Biochemist: The target is the endoribonuclease YbeY from Alphaproteobacteria: MWVPSMKVNPPSGTVAADRPKTSVAAAEGAKLKIDVIVRSRRWRQGVARVTRLCAETARRAYVVAAGDDPDAQRRDAQVSIVLTSDRAVQALNRTFRGHDQATNVLSFPVAQAPAAAPAGCPLPPRLLGDVVIAFGTTAAEAAAAGKDLGDHLRHLIVHGILHVLGYDHQTEGDAAAMERLEATILACFGVSDPYASAAEHPA

The starting design is a 70-residue minibinder: MTPDERFVVEAIRFMGLRQAIRRLQQLGLSPEEYAEAQRILEASSDDDDDAAKEAFLQLLERVLRRRRQQ

Folding the sequences together gives this model.
């Protein structure tokens, strides 16, 4: 299953307070393995400790969004975050969505089949999917919106992780629930609600 | 070719060998195919492992051929 890219809202007013430390453990004994693959040097040049930032953000999103999921409690899970170029994302977007243009993020969830291992094999890890993020588009959006690039990257990661977990925004109710969850997760990192400007910052 | 199969084919180019192998393991492999994929994954050092890449491509081809016959 493939999900669309995300729009960028203008920055809202300063709201968030720093959160204390976060739990790195997935729900109750099952763990999330996060593979961060940096395919463009510009990511390391543009965001300090970018791999750590991605892993911390993805783990928090997983804990908050999947903590009550029985599958998350039963199985280790895995997700990849690919930090790459506009050209690479454009090629993926063309191949899998039919659009020949760069976009900020693409999410490639894995359909969650019943948890059955082949005979004689351990139960496989729950591969959630892949989140692929374009540097140039992300940086341009952050700059245009007056947002810190790392903060904007965190938002795209949260958005992508929620999609690979099965959240969507096909209905107004689903979109609102997903946006509230994104804001809740981002607040843990002191990042302002990216959707507040649509409702409370119209001027 | 199904969209999931197509994604596995493209994944090595855009995401790397390890991610491609993990995606292959989601295609409903036989126990032998799954174990072979796991051995390639565990033996590979990183994306620059040409022997692991070749082993993966050969396994992928066999898996895709088997799935066509079904």
């Amino acid at each position: 299953m493939w999900v669309p890219s995300m729009k960028v809202n203008p920055p809202s007013g300063t709201v968030a307070a720093d959160r204390p430390k976060t739990s790195v453990a997935a729900a109750e004994g099952a763990k999330l393995k996060i593979d961060v693959i940096v395919r463009s040097r510009r990511w390391r040049q543009g965001v300090a400790r970018v791999t750590r930032l991605c892993a911390e953000t993805a783990r928090r999103a997983y804990v908050v969004a999947a903590g009550d999921d029985p599958d998350a409690q039963r199985r280790d899970a895995q997700v990849s975050i690919v930090l790459t170029s506009d050209r690479a994302v454009q090629a993926l977007n063309r191949t899998f969505r039919g659009h020949d243009q760069a976009t900020n993020v693409l999410s490639f969830p894995v359909a969650q089949a019943p948890a059955a291992a082949p005979a004689g094999c351990p139960l496989p890890p729950r591969l959630l999917g892949d989140v692929v993020i374009a540097f140039g588009t992300t940086a341009a959006e952050a700059a245009a919106a007056g947002k810190d690039l790392g903060d904007h990257l965190r938002h795209l990661i949260v958005h992508g992780i929620l999609h690979v977990l099965g959240y969507d925004h096909q209905t107004e109710g689903d979109a609102a629930a997903m946006e509230r969850l994104e804001a809740t997760i981002l607040a843990c990192f002191g990042v302002s609600d990216p959707y507040a400007s649509a409702a409370e910052h119209p001027a | 070719m199904t969209p999931d199969e197509r994604f596995v084919v493209e994944a090595i180019r855009f995401m790397g060998l390890r991610q491609a192998i993990r995606r292959l393991q989601q295609l409903g492999l036989s126990p032998e195919e799954y174990a072979e994929a796991q051995r390639i994954l565990e033996a590979s050092s990183d994306d620059d492992d040409d022997a692991a890449k070749e082993a993966f491509l050969q396994l992928l081809e066999r898996v895709l051929r088997r799935r066509r016959q079904q």

How does it sit?

Structural biologist: Every structure and binding effect here is computed, not measured. Binder helix 1 lies against the target's L92, F96 and F108. Helix 2 crosses the target's strands, with binder R22 and R23 pairing with target D35 and D130. Helix 3 reaches the target loop around P118.

Biochemist: In helix 1, binder R6 rests on target F96. What does R6->L do?

Structural biologist: Predicted affinity increases, making this mutant the current lead. Leucine keeps target F96 and adds T95. A compact hydrocarbon probably suits that ring and threonine methyl better than a long, charged side chain.

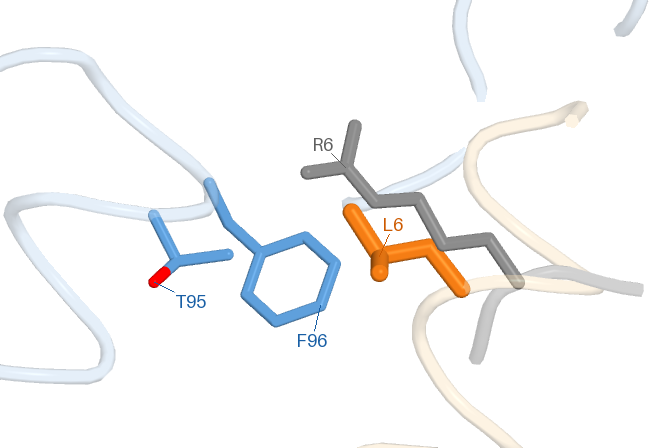
R6->L beside target T95 and F96, with the old side chain gray, the new one orange and target residues blue. Each close-up shows one of several predicted models, with close polar atoms joined by dashes; the discussion ignores those that don't recur across predictions.

Biochemist: Binder F7 now touches target F96, F108 and D130. And with F7->L?

Structural biologist: Predicted affinity is higher, so the current lead now carries L6 and L7. Leucine holds both target rings but leaves D130, perhaps sparing that carboxylate a nonpolar neighbor. Binder M15 also gains a backbone hydrogen bond with target R39.

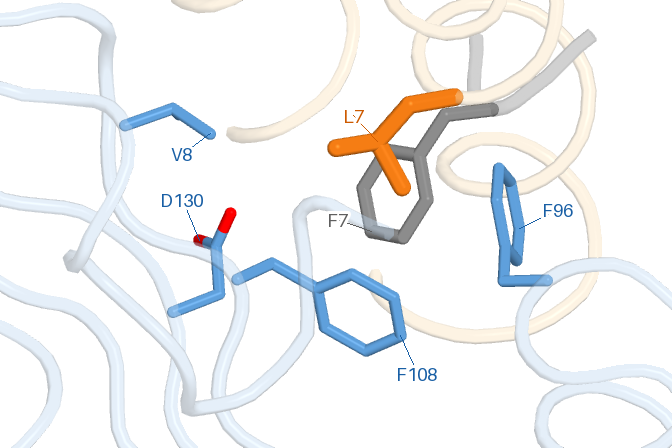
F7->L with target F96, F108 and D130.

Biochemist: M15's side chain lies against target V82, F108 and D130. What about M15->L?

Structural biologist: Predicted affinity decreases sharply. Leucine keeps the backbone bond and target V82 and D130, but misses F108. Its forked end may fit this spot poorly compared with flexible methionine.

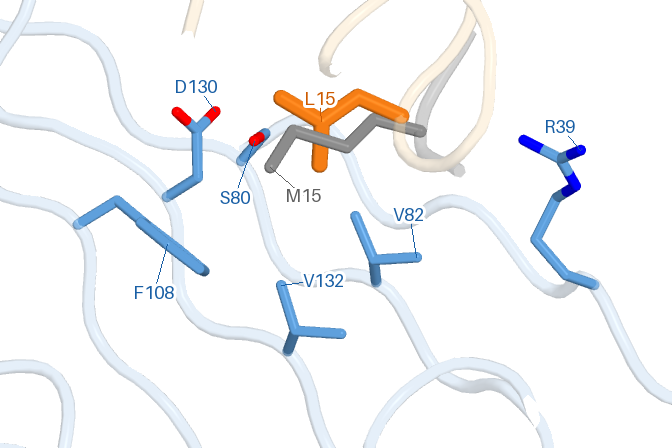
M15->L amid target R39, V82, F108 and D130.

Biochemist: Take L6->M, Q26->M and Y34->L together. L6 touches target T95 and F96, Q26 in helix 2 meets V110 and L127, and Y34 in helix 3 meets P118.

Structural biologist: This mutant's predicted affinity is much lower. Contacts with target T95 and V110 vanish, binder L34 finds no steady partner, and M15 loses its backbone bond. Packing thins along all three helices, so no single substitution can be blamed.

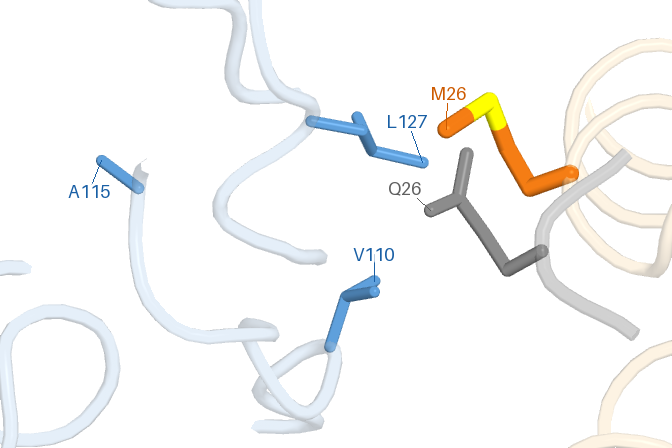
Q26->M near target V110 and L127.

Biochemist: Binder P31 also leans on target P118. How does P31->L fare?

Structural biologist: Predicted affinity decreases. Leucine makes no lasting contact, and binder Y34 lets go of target P118 too. Proline's rigid ring may help position helix 3 against the loop.

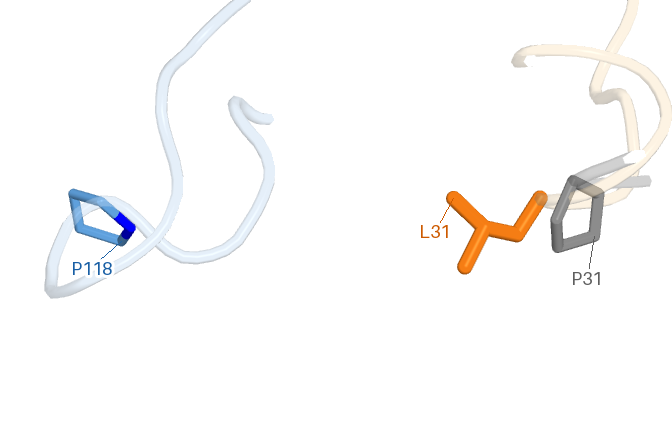
P31->L next to target P118.

Biochemist: What if L6->E puts an acid against target T95 and F96?

Structural biologist: There is a large decrease in predicted affinity. Glutamate touches only F96, and binder R13 and M15 lose their backbone bonds with target R39. A carboxylate is probably costly to shield from water on this largely nonpolar patch.

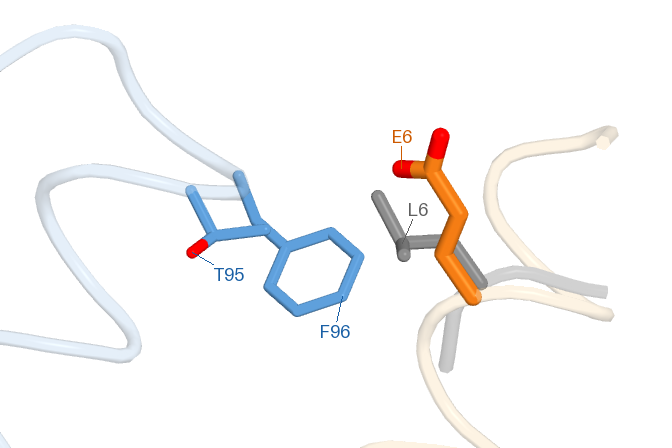
L6->E by target T95 and F96.

Biochemist: And M15->Q, where methionine meets target V82, F108 and D130?

Structural biologist: Predicted affinity is far lower. Glutamine hydrogen-bonds to target S80 and D130, but loses F108 and the R39 bond. Binder F14 shifts, and R22's salt bridge with target D35 breaks. The new bonds apparently cannot repay burying an amide.

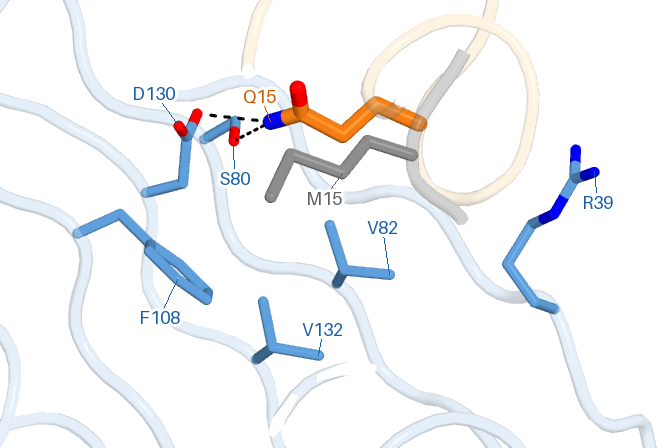
M15->Q with target S80, V82, F108 and D130.

Biochemist: Consider L6->I, E10->D and P31->K. L6 touches target T95 and F96, E10 touches F96, and P31 touches P118.

Structural biologist: Together they make predicted affinity much lower. Isoleucine misses target T95, aspartate keeps F96 and adds L92, and lysine has no stable partner. Lost packing may contribute, as may aspartate's weaker preference for helices, but the effects are inseparable.

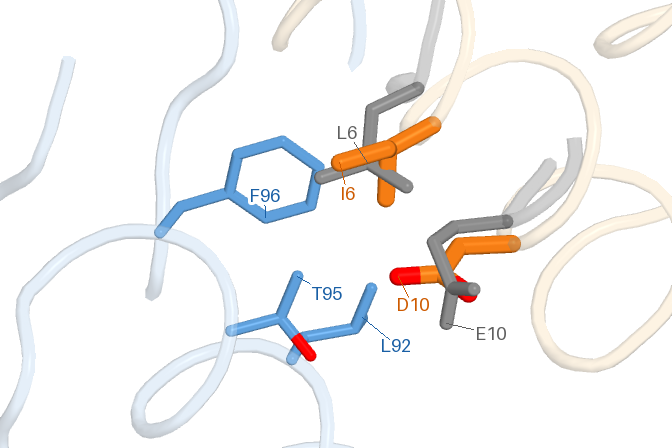
E10->D and L6->I beside target L92, T95 and F96.

Biochemist: Binder R23 forms a salt bridge with target D130 and hydrogen-bonds to F108's backbone. Q26 touches target V110 and L127, and Y34 touches P118. What follows from R23->M, Q26->I and Y34->V?

Structural biologist: Predicted affinity decreases steeply, and the binder cannot be placed reliably. Methionine can reproduce neither of arginine's polar interactions, a plausible cause, though the other substitutions may matter too.

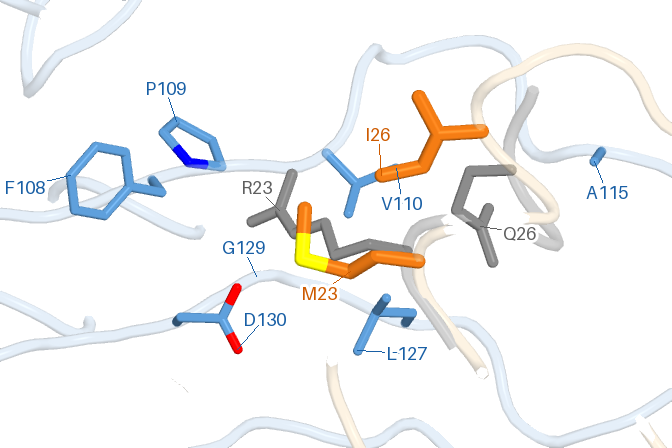
R23->M and Q26->I, overlaid on the earlier design's pose, near target F108, V110, L127 and D130.

Biochemist: How about L6->P, at the contact with target T95 and F96?

Structural biologist: Predicted affinity is far lower, with no trustworthy binding arrangement to inspect. Proline lacks the backbone amide hydrogen that helices rely on, so it may distort helix 1.

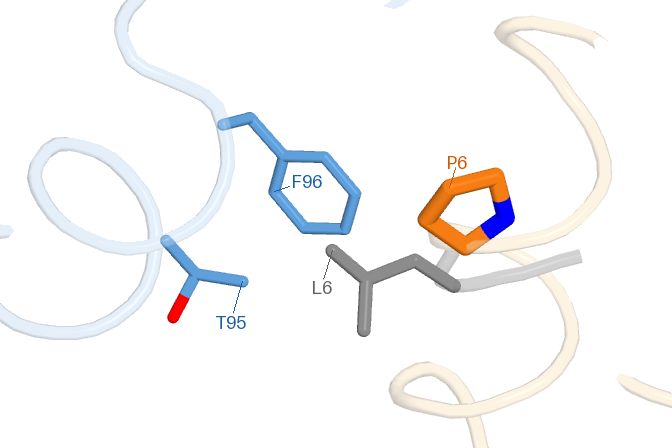
L6->P with target T95 and F96.

Biochemist: And L6->Q, against the same two target residues?

Structural biologist: Predicted affinity is lower, although glutamine touches both. Reaching them is evidently not enough, and leucine's nonpolar surface probably matters.

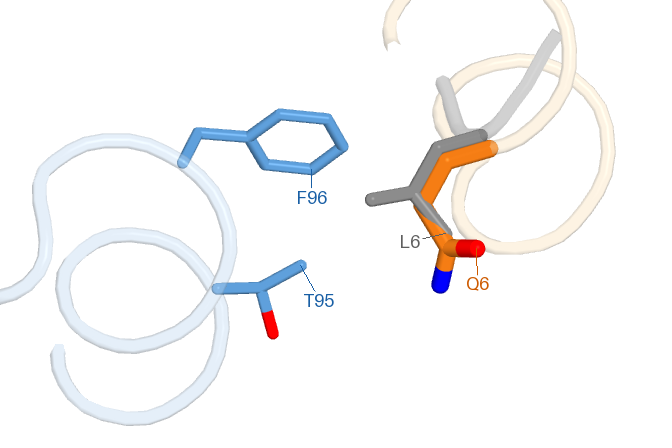
L6->Q alongside target T95 and F96.

Biochemist: Now combine L6->E, L7->F and I21->E. L6 meets target T95 and F96, L7 meets F96 and F108, and I21 in helix 2 has no steady target contact.

Structural biologist: Predicted affinity decreases. Binder E6 touches both of leucine's partners, F7 again reaches target D130, and E21 stays clear. The first two each undo a favored leucine. The contacts do not clearly explain why this mutant loses less than L6->E alone.

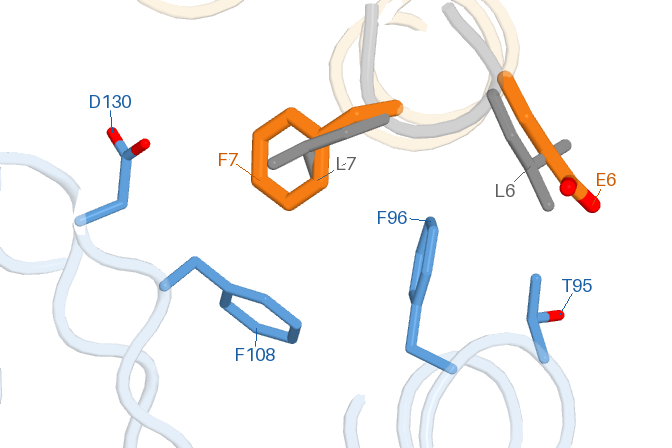
L7->F and L6->E near target T95, F96, F108 and D130.

Biochemist: What does M15->I do at the site formed by target V82, F108 and D130?

Structural biologist: Predicted affinity is essentially unchanged, and the current lead stays. Isoleucine keeps the R39 backbone bond and trades target F108 for V132, while binder R22 loses its salt bridge. So losing F108 cannot alone explain the earlier results here. Reaching V132 may compensate, which leucine does not do.

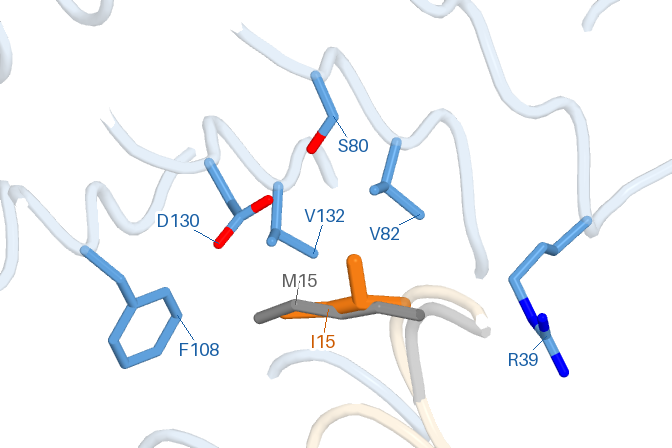
M15->I among target V82, F108, D130 and V132.

Biochemist: R23->Y replaces just the arginine that engages target D130 and the F108 backbone. What happens?

Structural biologist: A large decrease in predicted affinity follows, and the binder's placement becomes uncertain. Tyrosine is bulky and uncharged, so it cannot form the salt bridge. Both mutants lacking R23 lose a dependable pose, suggesting that it anchors the interface.

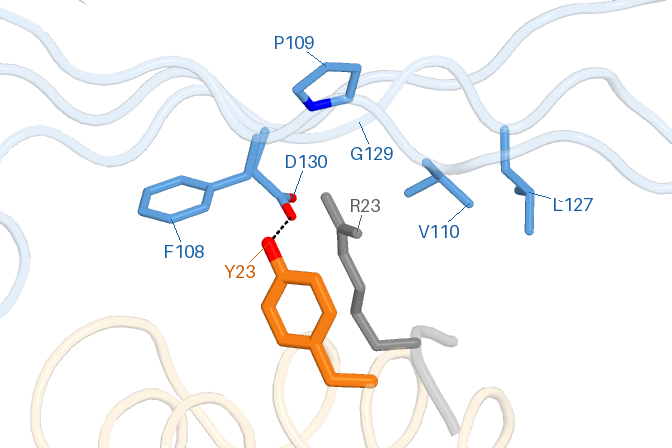
R23->Y facing target F108 and D130.

Biochemist: And M15->K, where methionine touches target V82, F108 and D130?

Structural biologist: Predicted affinity is much lower. Lysine forms a salt bridge with target D130 and reaches I37, but loses F108 and the R39 bond, while binder F14 leaves target A88 and A91. Burying a charge here likely costs more than the pairing returns.

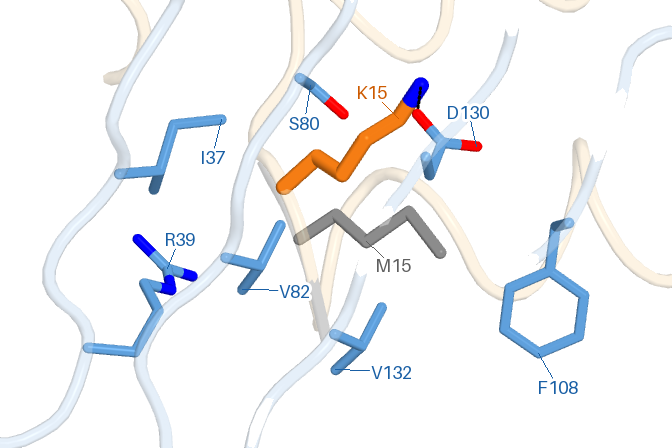
M15->K with target I37, V82, F108 and D130.

Biochemist: What of L7->F, F14->N and Q26->E? L7 touches target F96 and F108, F14 in helix 1 covers A88, A91 and L92, and Q26 meets V110 and L127.

Structural biologist: Predicted affinity decreases greatly. Binder F7 again meets target D130, N14 keeps only L92, and E26 only L127. Binder R22 also abandons its salt bridge with target D35. Any of these changes could contribute.

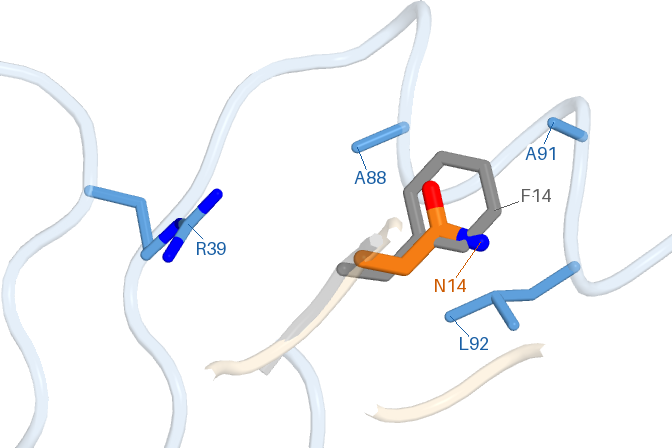
F14->N beside target A88, A91 and L92.

Biochemist: Binder Y34 rests on target P118. What comes of Y34->F?

Structural biologist: Predicted affinity is about the same, so the current lead is retained. Phenylalanine keeps target P118 and adds P124. The ring seems to do the packing, with the hydroxyl dispensable.

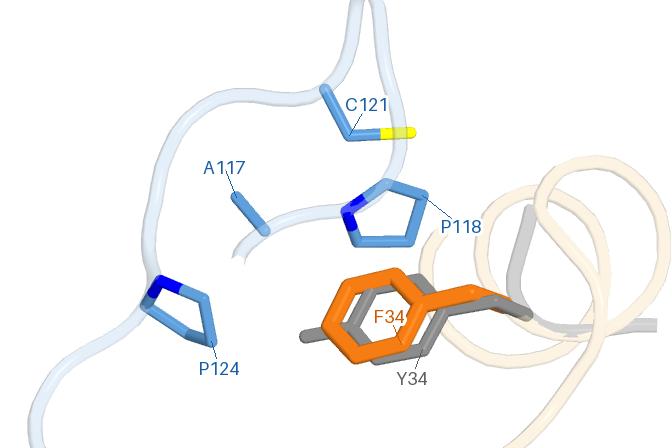
Y34->F against target P118 and P124.

Biochemist: Take L7->Y, F14->Q and Q19->V. L7 meets target F96 and F108, F14 covers A88, A91 and L92, and Q19 in helix 2 touches I37.

Structural biologist: Predicted affinity increases, and this mutant becomes the current lead. Tyrosine keeps both target rings and hydrogen-bonds to D130, plausibly giving the carboxylate a partner that phenylalanine cannot. Binder Q14 retains target L92 and gains a backbone bond with R39, while V19 only grazes the strands. Binder M15 gives up target R39 and D130 for L92 and V132. No substitution can claim the gain alone.

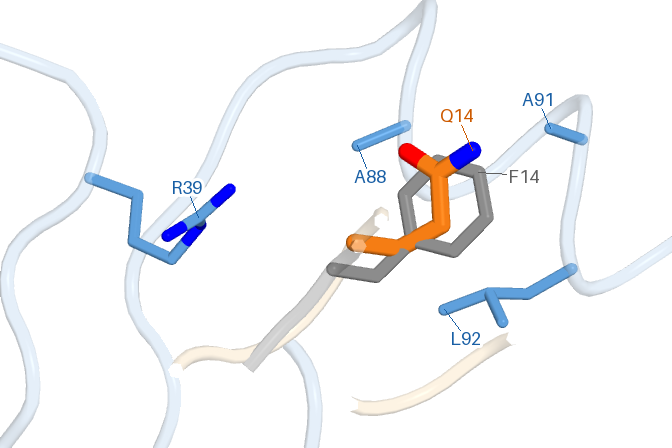
F14->Q near target R39, A88, A91 and L92.

Biochemist: Which design comes out best overall?

Structural biologist: That one, carrying R6->L, F7->Y, F14->Q and Q19->V relative to the start. Its predicted affinity is far higher than the starting design's, and its interface is modelled with confidence.

Its sequence is: MTPDELYVVEAIRQMGLRVAIRRLQQLGLSPEEYAEAQRILEASSDDDDDAAKEAFLQLLERVLRRRRQQ

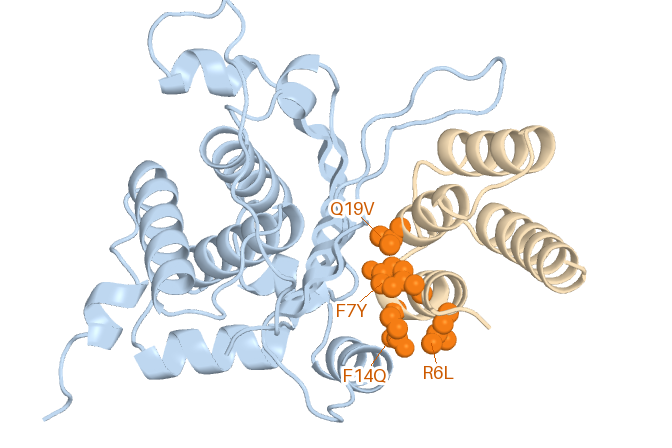
The whole final complex, with the target pale blue, the binder pale orange and side chains that differ from the start as orange spheres.

Biochemist: So what does this target want from a binder?

Structural biologist: The predictions favor nonpolar packing flanked by well-placed polar bonds. On helix 1, that means leucine at position 6 against target T95 and F96, and methionine or isoleucine at 15 against V82 and V132. Position 7, facing target F96 and F108, favors leucine over phenylalanine, while tyrosine bonded to D130 works in company with binder Q14 and V19.

On helix 2, they favor keeping R23 for target D130 and the F108 backbone, with binder R18 and R22 pairing with target D35 in the final model. On helix 3, proline at 31 and an aromatic ring at 34 suit target P118.

They disfavor glutamate, glutamine or proline at binder position 6, leucine, glutamine or lysine at 15, leucine at 31, and giving up R23. A new hydrogen bond or salt bridge is no guarantee of higher predicted affinity where it replaces good nonpolar packing.